User: The target is a DUF4595 domain-containing protein from Bacteroides.

Target sequence: MTSIIGEDGEKAVFEYFFAETKADATKDRAKITVTDDEGDVTELNLQLNSNGYVEYCNSIDHAGTSDASEFTWEMKYDADGHLIEMRRSEGGGELTKITYKDGDAVKTSTSYMGGGDMNGDGVLDGNDEWEDGAIIDYTTGEIATPIDNKGCLMMFDELLDVDMDEMIYAYYGGMLGKATKHLPLAMHDADDTSVELSNYKWTLNSDGYPTQLLIKDEGDEEKYTFTW

Starting minibinder: ERKLIRVDVEVGGEEIRGAVDADNLRGSHSFPVPFRLANGKLRRARVKRSRRGKLSPKRARRSDRKLVELIVAVLQALL

Co-folded model of the target and the binder:
């Protein structure tokens, strides 16, 4: 895959750099160059593990300008090849954890690590580390059997409460691990599971692939369509 | 030595305290803004900065949407 055009006019361009087969001194690398609809460039310089998944990224925001800034990403995977931890330096340090059970992403959390000095005195107060997360349901009282995720959809923001930004293109490029096994049906606040954050209604084609997702929360609806 | 910019807003007579890393605000096209709700719970929003410097919410929980729009307006006024 050499390029992707996003729905908002973003373009991602992929470059791959394979290590020599007998040398373990270097790893496979990739570069994703993302240009938004205003011409602003984000560069993702990726180091890949032995499965071809991103384990480290040096990213450059506003690349090629005097405002360019560098940040890092680090990723960990479980033995099944699912992304379970994502750490980024942007935002003062963010740590995202994804818990899998029986092939499904069932819990996510993001904590704001070490950058929450809210009063600006350089000293962490008692609230500088915090956790915000979600519980993901794959069955409901109406749907007792989980629905296969035949399209390998991984809408991290909408379905899992995980901020991915431009790193989503690494997922589309096959470099960010395996998808959740089934289609999410609901999301709840991890701190208070009686609070439903989102409800998901899927429409499938005759082959079982999702063609439509309706996201419902508190009377609002948002619709996504997919072509296979 | 992180430099934080405070972003305080008032909603319904209650003060909500936010902060943003100054380097993120100047150097990032997309950055988190942590804030503390009146009940003490810490939350975040994701804010996008266009090349021309316009800020907009990229991601926030729906219950925080109105508050995040106020936070973004304050951040925009700082630029």
């Amino acid at each position: 895959m050499t390029s992707i055009i996003g729905e908002d006019g973003e373009k991602a361009v992929f470059e791959y750099f394979f290590a020599e087969t007998k040398a373990d001194a270097t790893k496979d690398r990739a570069k994703i160059t993302v240009t938004d609809d205003e011409g602003d460039v984000t560069e993702l310089n990726l180091q890949l593990n032995s499965n071809g998944y991103v384990e480290y990224c040096n990213s450059i925001d506003h690349a090629g300008t005097s405002d360019a800034s560098e940040f890092t990403w680090e990723m960990k995977y479980d033995a099944d090849g699912h992304l379970i931890e994502m750490r980024r330096s942007e935002g003062g340090g963010e740590l995202t954890k994804i818990t899998y059970k029986d092939g499904d992403a069932v819990k996510t959390s993001t904590s704001y690590m070490g950058g929450g000095d809210m009063n600006g005195d350089g000293v962490l107060d008692g609230n500088d580390e915090w956790e915000d997360g979600a519980i993901i349901d794959y069955t409901t009282g109406e749907i007792a059997t989980p629905i296969d995720n035949k399209g390998c959809l991984m809408m991290f923001d909408e379905l899992l409460d995980v901020d991915m930004d431009e790193m989503i293109y690494a997922y589309y490029g096959g470099m960010l691990g395996k998808a959740t096994k089934h289609l999410p049906l609901a999301m709840h606040d991890a701190d208070d599971t009686s609070v439903e954050l989102s409800n998901y209604k899927w429409t499938l084609n005759s082959d079982g692939y999702p063609t439509q997702l309706l996201i419902k929360d508190e009377g609002d609806e948002e619709k996504y369509t997919f072509t296979w | 030595e992180r430099k934080l910019i405070r972003v305080d807003v008032e909603v319904g007579g209650e003060e909500i305290r936010g902060a943003v890393d100054a380097d993120n605000l100047r150097g990032s096209h997309s950055f988190p803004v942590p804030f503390r709700l009146a009940n003490g719970k810490l939350r975040r929003a994701r804010v996008k900065r266009s090349r021309r410097g316009k800020l907009s919410p990229k991601r926030a929980r729906r219950s925080d949407r109105k508050l995040v729009e106020l936070i973004v307006a304050v951040l925009q006024a700082l630029l």

Expert: Nothing here is measured; every structure and every effect on binding is a model's prediction.

User: What do N24F and R51S do? Binder Asn24, in a helix, hydrogen-bonds to the target's Gly91 backbone, and loop residue Arg51 to its Glu38 backbone.

Expert: Computed binding goes up sharply, making this candidate the current lead. Phe24 lies against target Gly91, Gly92 and Gly114, while Ser51 hydrogen-bonds to target Asp40 and His62. Exposed glycine backbone probably suits a flat ring, and a small serine may let its loop settle closer, though either replacement could account for the gain.

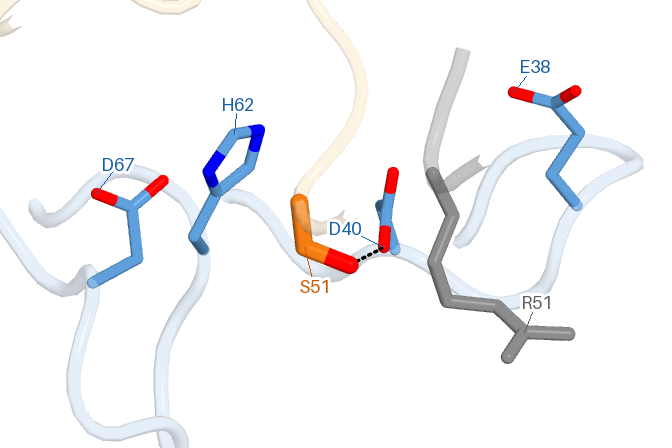
R51S near target Glu38, Asp40, His62 and Asp67, with the old side chain gray, the new one orange and target residues blue. Dashes in these pictures mark polar contacts in a single prediction; the text counts only contacts that most of the models share.

User: And K41E with R44A, on one strand? Binder Lys41 has no lasting contact in the current lead; Arg44 touches target Tyr112 and Trp130 and pairs with Asp132 and Asp161.

Expert: Computed binding goes down steeply, and the binder cannot be placed reliably. Removing arginine's salt bridges and adding negative charge near an acidic surface may both contribute.

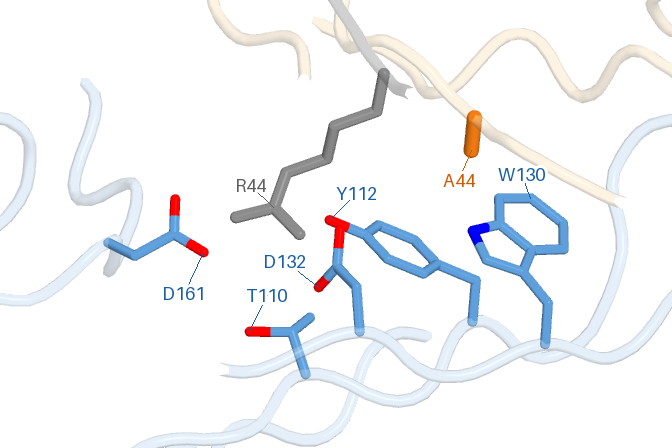
R44A with target Tyr112, Trp130, Asp132 and Asp161.

User: What about R43V and R49K? On that strand, binder Arg43 grazes target Trp130, while Arg49 bonds through its backbone to target His62 and pairs with Asp67.

Expert: There is a large drop in computed binding, with no dependable binding geometry. Lysine keeps the charge, so arginine's shape may matter at 49, or the charge lost at 43 may be responsible.

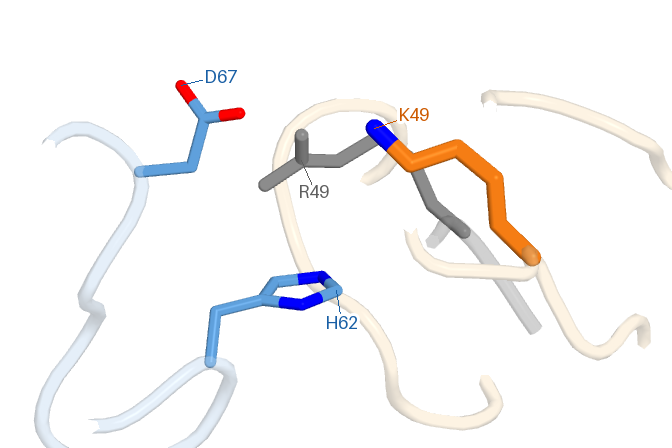
R49K beside target His62 and Asp67.

User: Suppose R49Q comes with S51E? Binder Arg49 holds target His62 and Asp67, and Ser51 bonds to target Asp40 and His62.

Expert: Computed binding goes down. Gln49 only brushes target Asp40 and His62, while Glu51 rests on target Thr65 near Asp67. Trading attraction to that aspartate for repulsion is a likely cause.

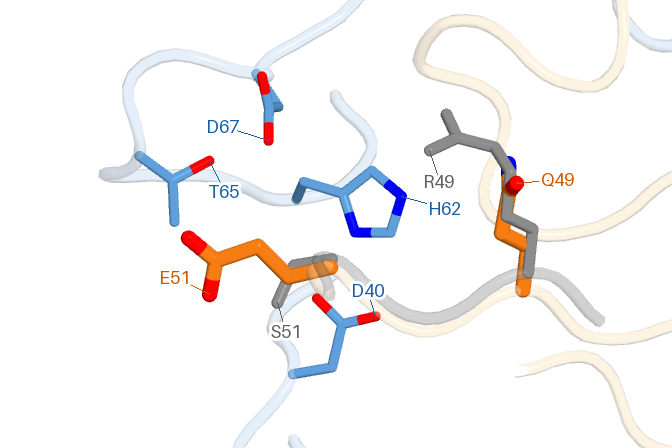
S51E and R49Q among target Asp40, His62, Thr65 and Asp67.

User: How do the loop replacements K58A and A60T fare? Binder Lys58 forms a salt bridge with target Asp165; Ala60 makes no consistent contact.

Expert: Computed binding goes up, and the current lead takes on both. Ala58 skims target Asp165, and Thr60 skims Asp157 and Glu158. Binder Arg44 gains a backbone bond to target Asp132, and Arg65 pairs with target Glu158. Perhaps the loop seats its neighbours better, since the new side chains themselves explain little.

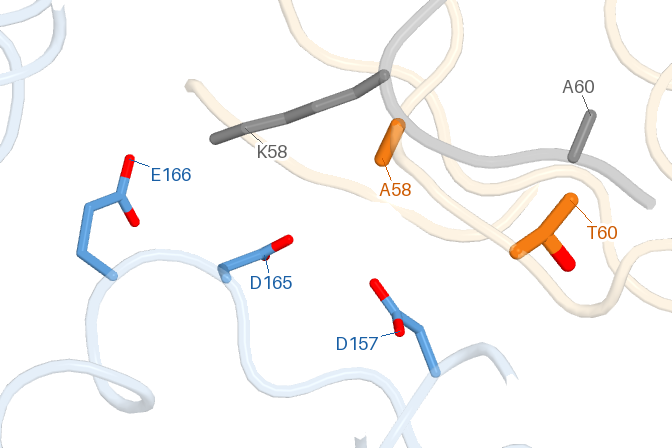
K58A and A60T near target Asp157, Asp165 and Glu166.

User: What happens with D23E and S28G? The binder's helical Asp23 has no stable contact, and its loop residue Ser28 sits against target Glu90.

Expert: This pair sends computed binding down. Glu23 stays uninvolved, Gly28 makes only faint contacts, and binder Gly27 loses its backbone bond to target Ser69. Glycine may loosen the loop.

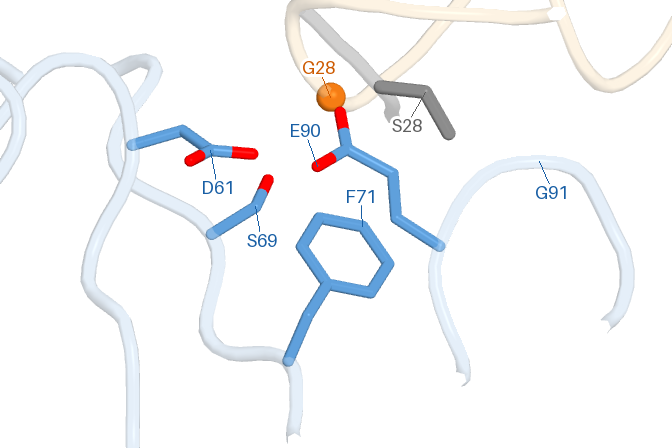
S28G with target Asp61, Ser69, Phe71 and Glu90.

User: And I5V with S63R? Binder Ile5, on a strand, has no regular contact; helical Ser63 lightly touches target Leu197 and Asp217.

Expert: Down goes computed binding. Val5 remains off the interface. Arg63 bonds to the target's Gly133 backbone and pairs with its Asp161, while binder Arg44 loses its bonds to Asp161. The arginines may be competing.

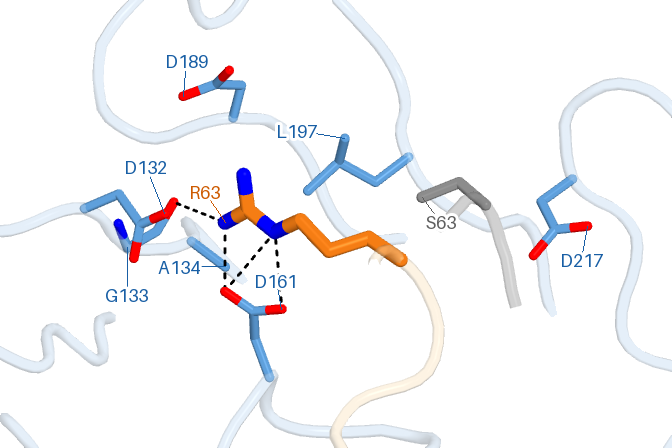
S63R near target Gly133, Asp161, Leu197 and Asp217.

User: What if I5V accompanies D23E? Neither original binder residue touches the target consistently.

Expert: Computed binding goes down here too. Neither new residue makes steady contact, yet binder Arg44 loses its backbone bond to target Asp132. The contacts offer no direct explanation.

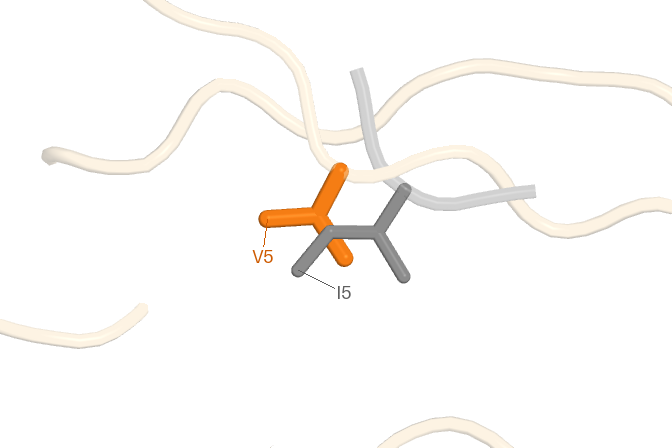
I5V, with no target residue close enough to be drawn.

User: How about K41R and A58D? Binder Lys41 now pairs with target Asp189 and Asp191, and Ala58 grazes target Asp165.

Expert: The candidate's computed binding goes down. Arg41 switches to target Glu218, and Asp58 puts negative charge beside target Asp165. Either the abandoned salt bridges or the repulsion could be costly.

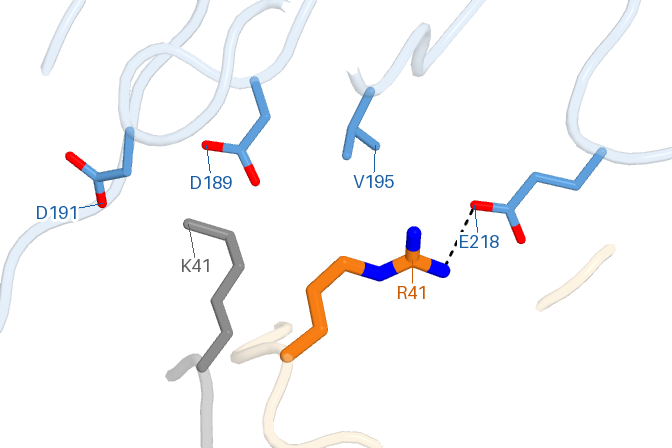
K41R with target Asp189, Asp191 and Glu218.

User: What comes of F24W and F31Y? Binder Phe24 covers target Gly91 and Gly92, while strand residue Phe31 just reaches Gly91.

Expert: Computed binding goes down a long way. Trp24 lies on target Gly92 and Gly115, Tyr31 presses against Gly91, and binder Gly27 loses its bond to target Ser69. The bulkier side chains may disturb the fit around these glycines.

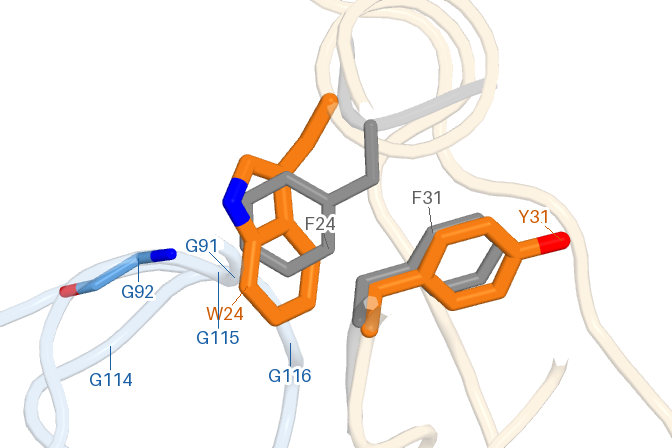
F24W and F31Y by target Gly91, Gly92 and Gly115.

User: And R49W with S51K? Binder Arg49 and Ser51 engage target Asp40, His62 and Asp67.

Expert: A steep fall in computed binding follows, leaving the binder's placement uncertain. Tryptophan cannot form the salt bridge, and lysine may be too long for serine's niche.

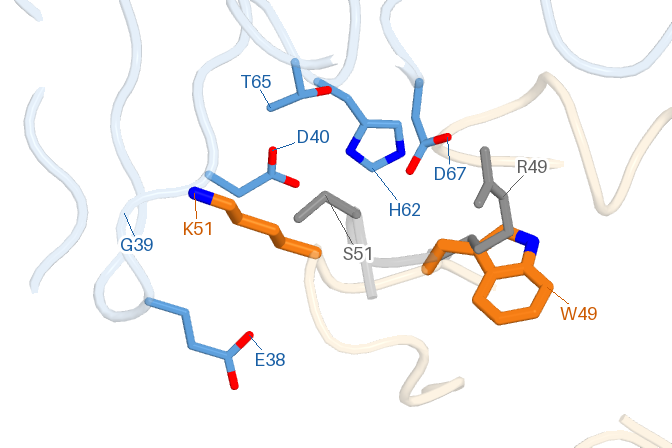
S51K and R49W near target Asp40, His62 and Asp67.

User: What about combining S28G and S63R? Binder Ser28 rests on target Glu90, and Ser63 brushes target Leu197 and Asp217.

Expert: Together they take computed binding far down. Gly28 hardly reaches target His62 and Glu90. Arg63 again engages target Gly133 and Asp161, while binder Arg44 loses its bonds to target Asp132. A looser loop and a disturbed arginine network may compound each other.

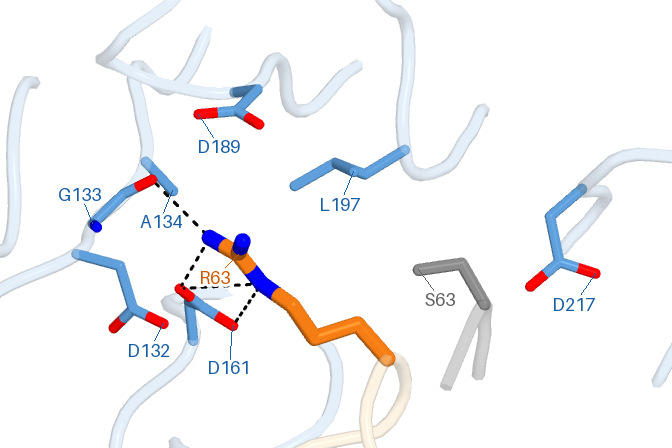
S63R with target Asp132, Gly133 and Asp161.

User: How does S28E do with R59F? Binder Ser28 contacts target Glu90, and loop residue Arg59 pairs with target Asp157.

Expert: Computed binding goes down. Glu28 faces the like charge of target Glu90, which loses its bonds to binder His29. Phe59 spreads over target Asp157, Asp161, Val162 and Asp163, but a nonpolar ring probably suits that acidic patch poorly.

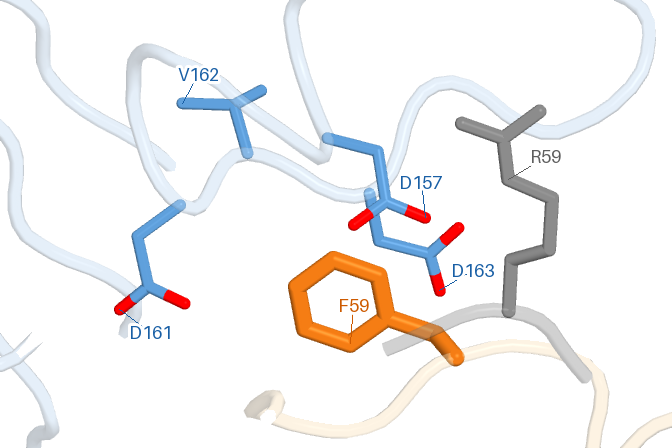
R59F near target Asp157, Asp161, Val162 and Asp163, with the old binder laid onto the new pose.

User: And R44G with R46Y? Binder Arg44 bonds to target Tyr112, Asp132, Asp161 and Asp163. Its strand neighbour Arg46 pairs with target Glu94 and Asp163, though close to Arg88.

Expert: Computed binding goes down heavily, and no trustworthy arrangement emerges. The acidic cluster probably needs these positive charges, and glycine may also weaken the strand.

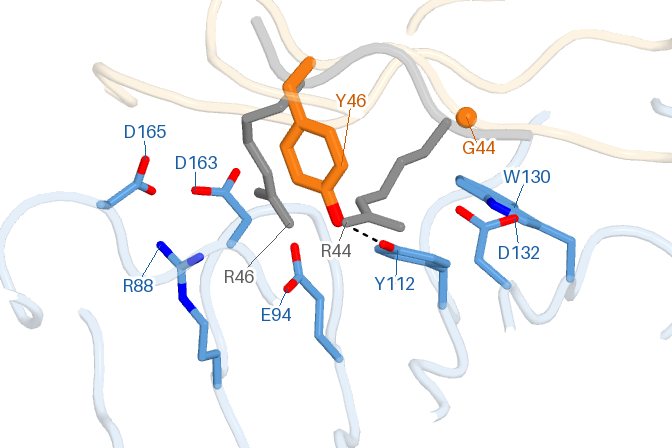
R46Y and R44G among target Glu94, Tyr112, Asp132 and Asp163.

User: What do P32Y and R36Y do? On a binder strand, Pro32 nestles against target Gly91, Glu94 and Tyr112, and Arg36 bonds to the backbone of target Asp117 and Met118.

Expert: The result is a large decline in computed binding, with the binder shifting position. Tyr32 hydrogen-bonds to target Glu94 and still touches Gly91 and Tyr112, while Tyr36 leans on target Met118. Binder Phe24 leaves its glycine patch, suggesting that the added rings lever it away.

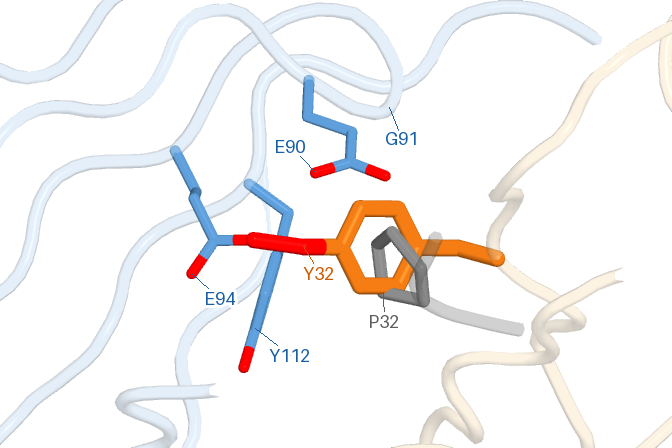
P32Y beside target Glu90, Gly91, Glu94 and Tyr112.

User: Which design comes out best, and what does this target want?

Expert: The best carries N24F, R51S, K58A and A60T, with a confidently modelled interface and computed binding far above the start.

Final sequence: ERKLIRVDVEVGGEEIRGAVDADFLRGSHSFPVPFRLANGKLRRARVKRSSRGKLSPARTRRSDRKLVELIVAVLQALL

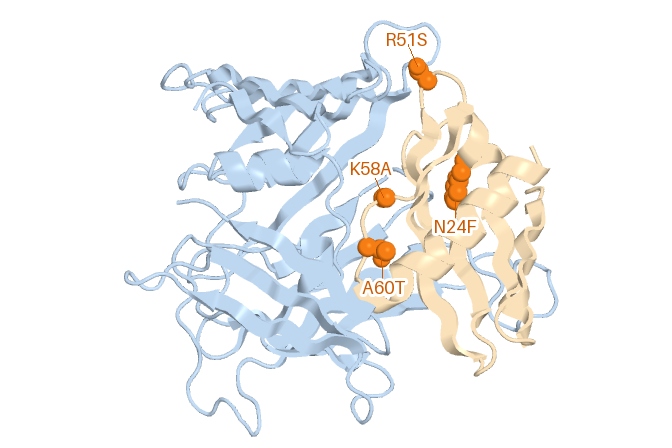
The whole final complex, with the target pale blue, the binder pale orange and side chains that differ from the start as orange spheres.

Because replacements come in pairs, individual preferences remain inferences. The predictions favor well-placed positive charge against this acidic target: binder Arg44 and Arg46 at the cluster around target Asp163, Arg49 at Asp67, Lys41 at Asp189 and Asp191, and Arg59 at Asp157. Binder His29 adds hydrogen bonds to target Asp61, Glu90 and Glu166.

They also favor close fit, with binder Phe24 on the target's glycine loop, compact Pro32 beside target Tyr112, small polar serines at binder positions 28 and 51, and Ala58 paired with Thr60.

They disfavor acidic residues at binder positions 28, 51 and 58, glycine at 28, and extra bulk around 24, 31 and 32. More positive charge does not always help: both candidates with binder Arg63 cost Arg44 some of its bonds and lower computed binding.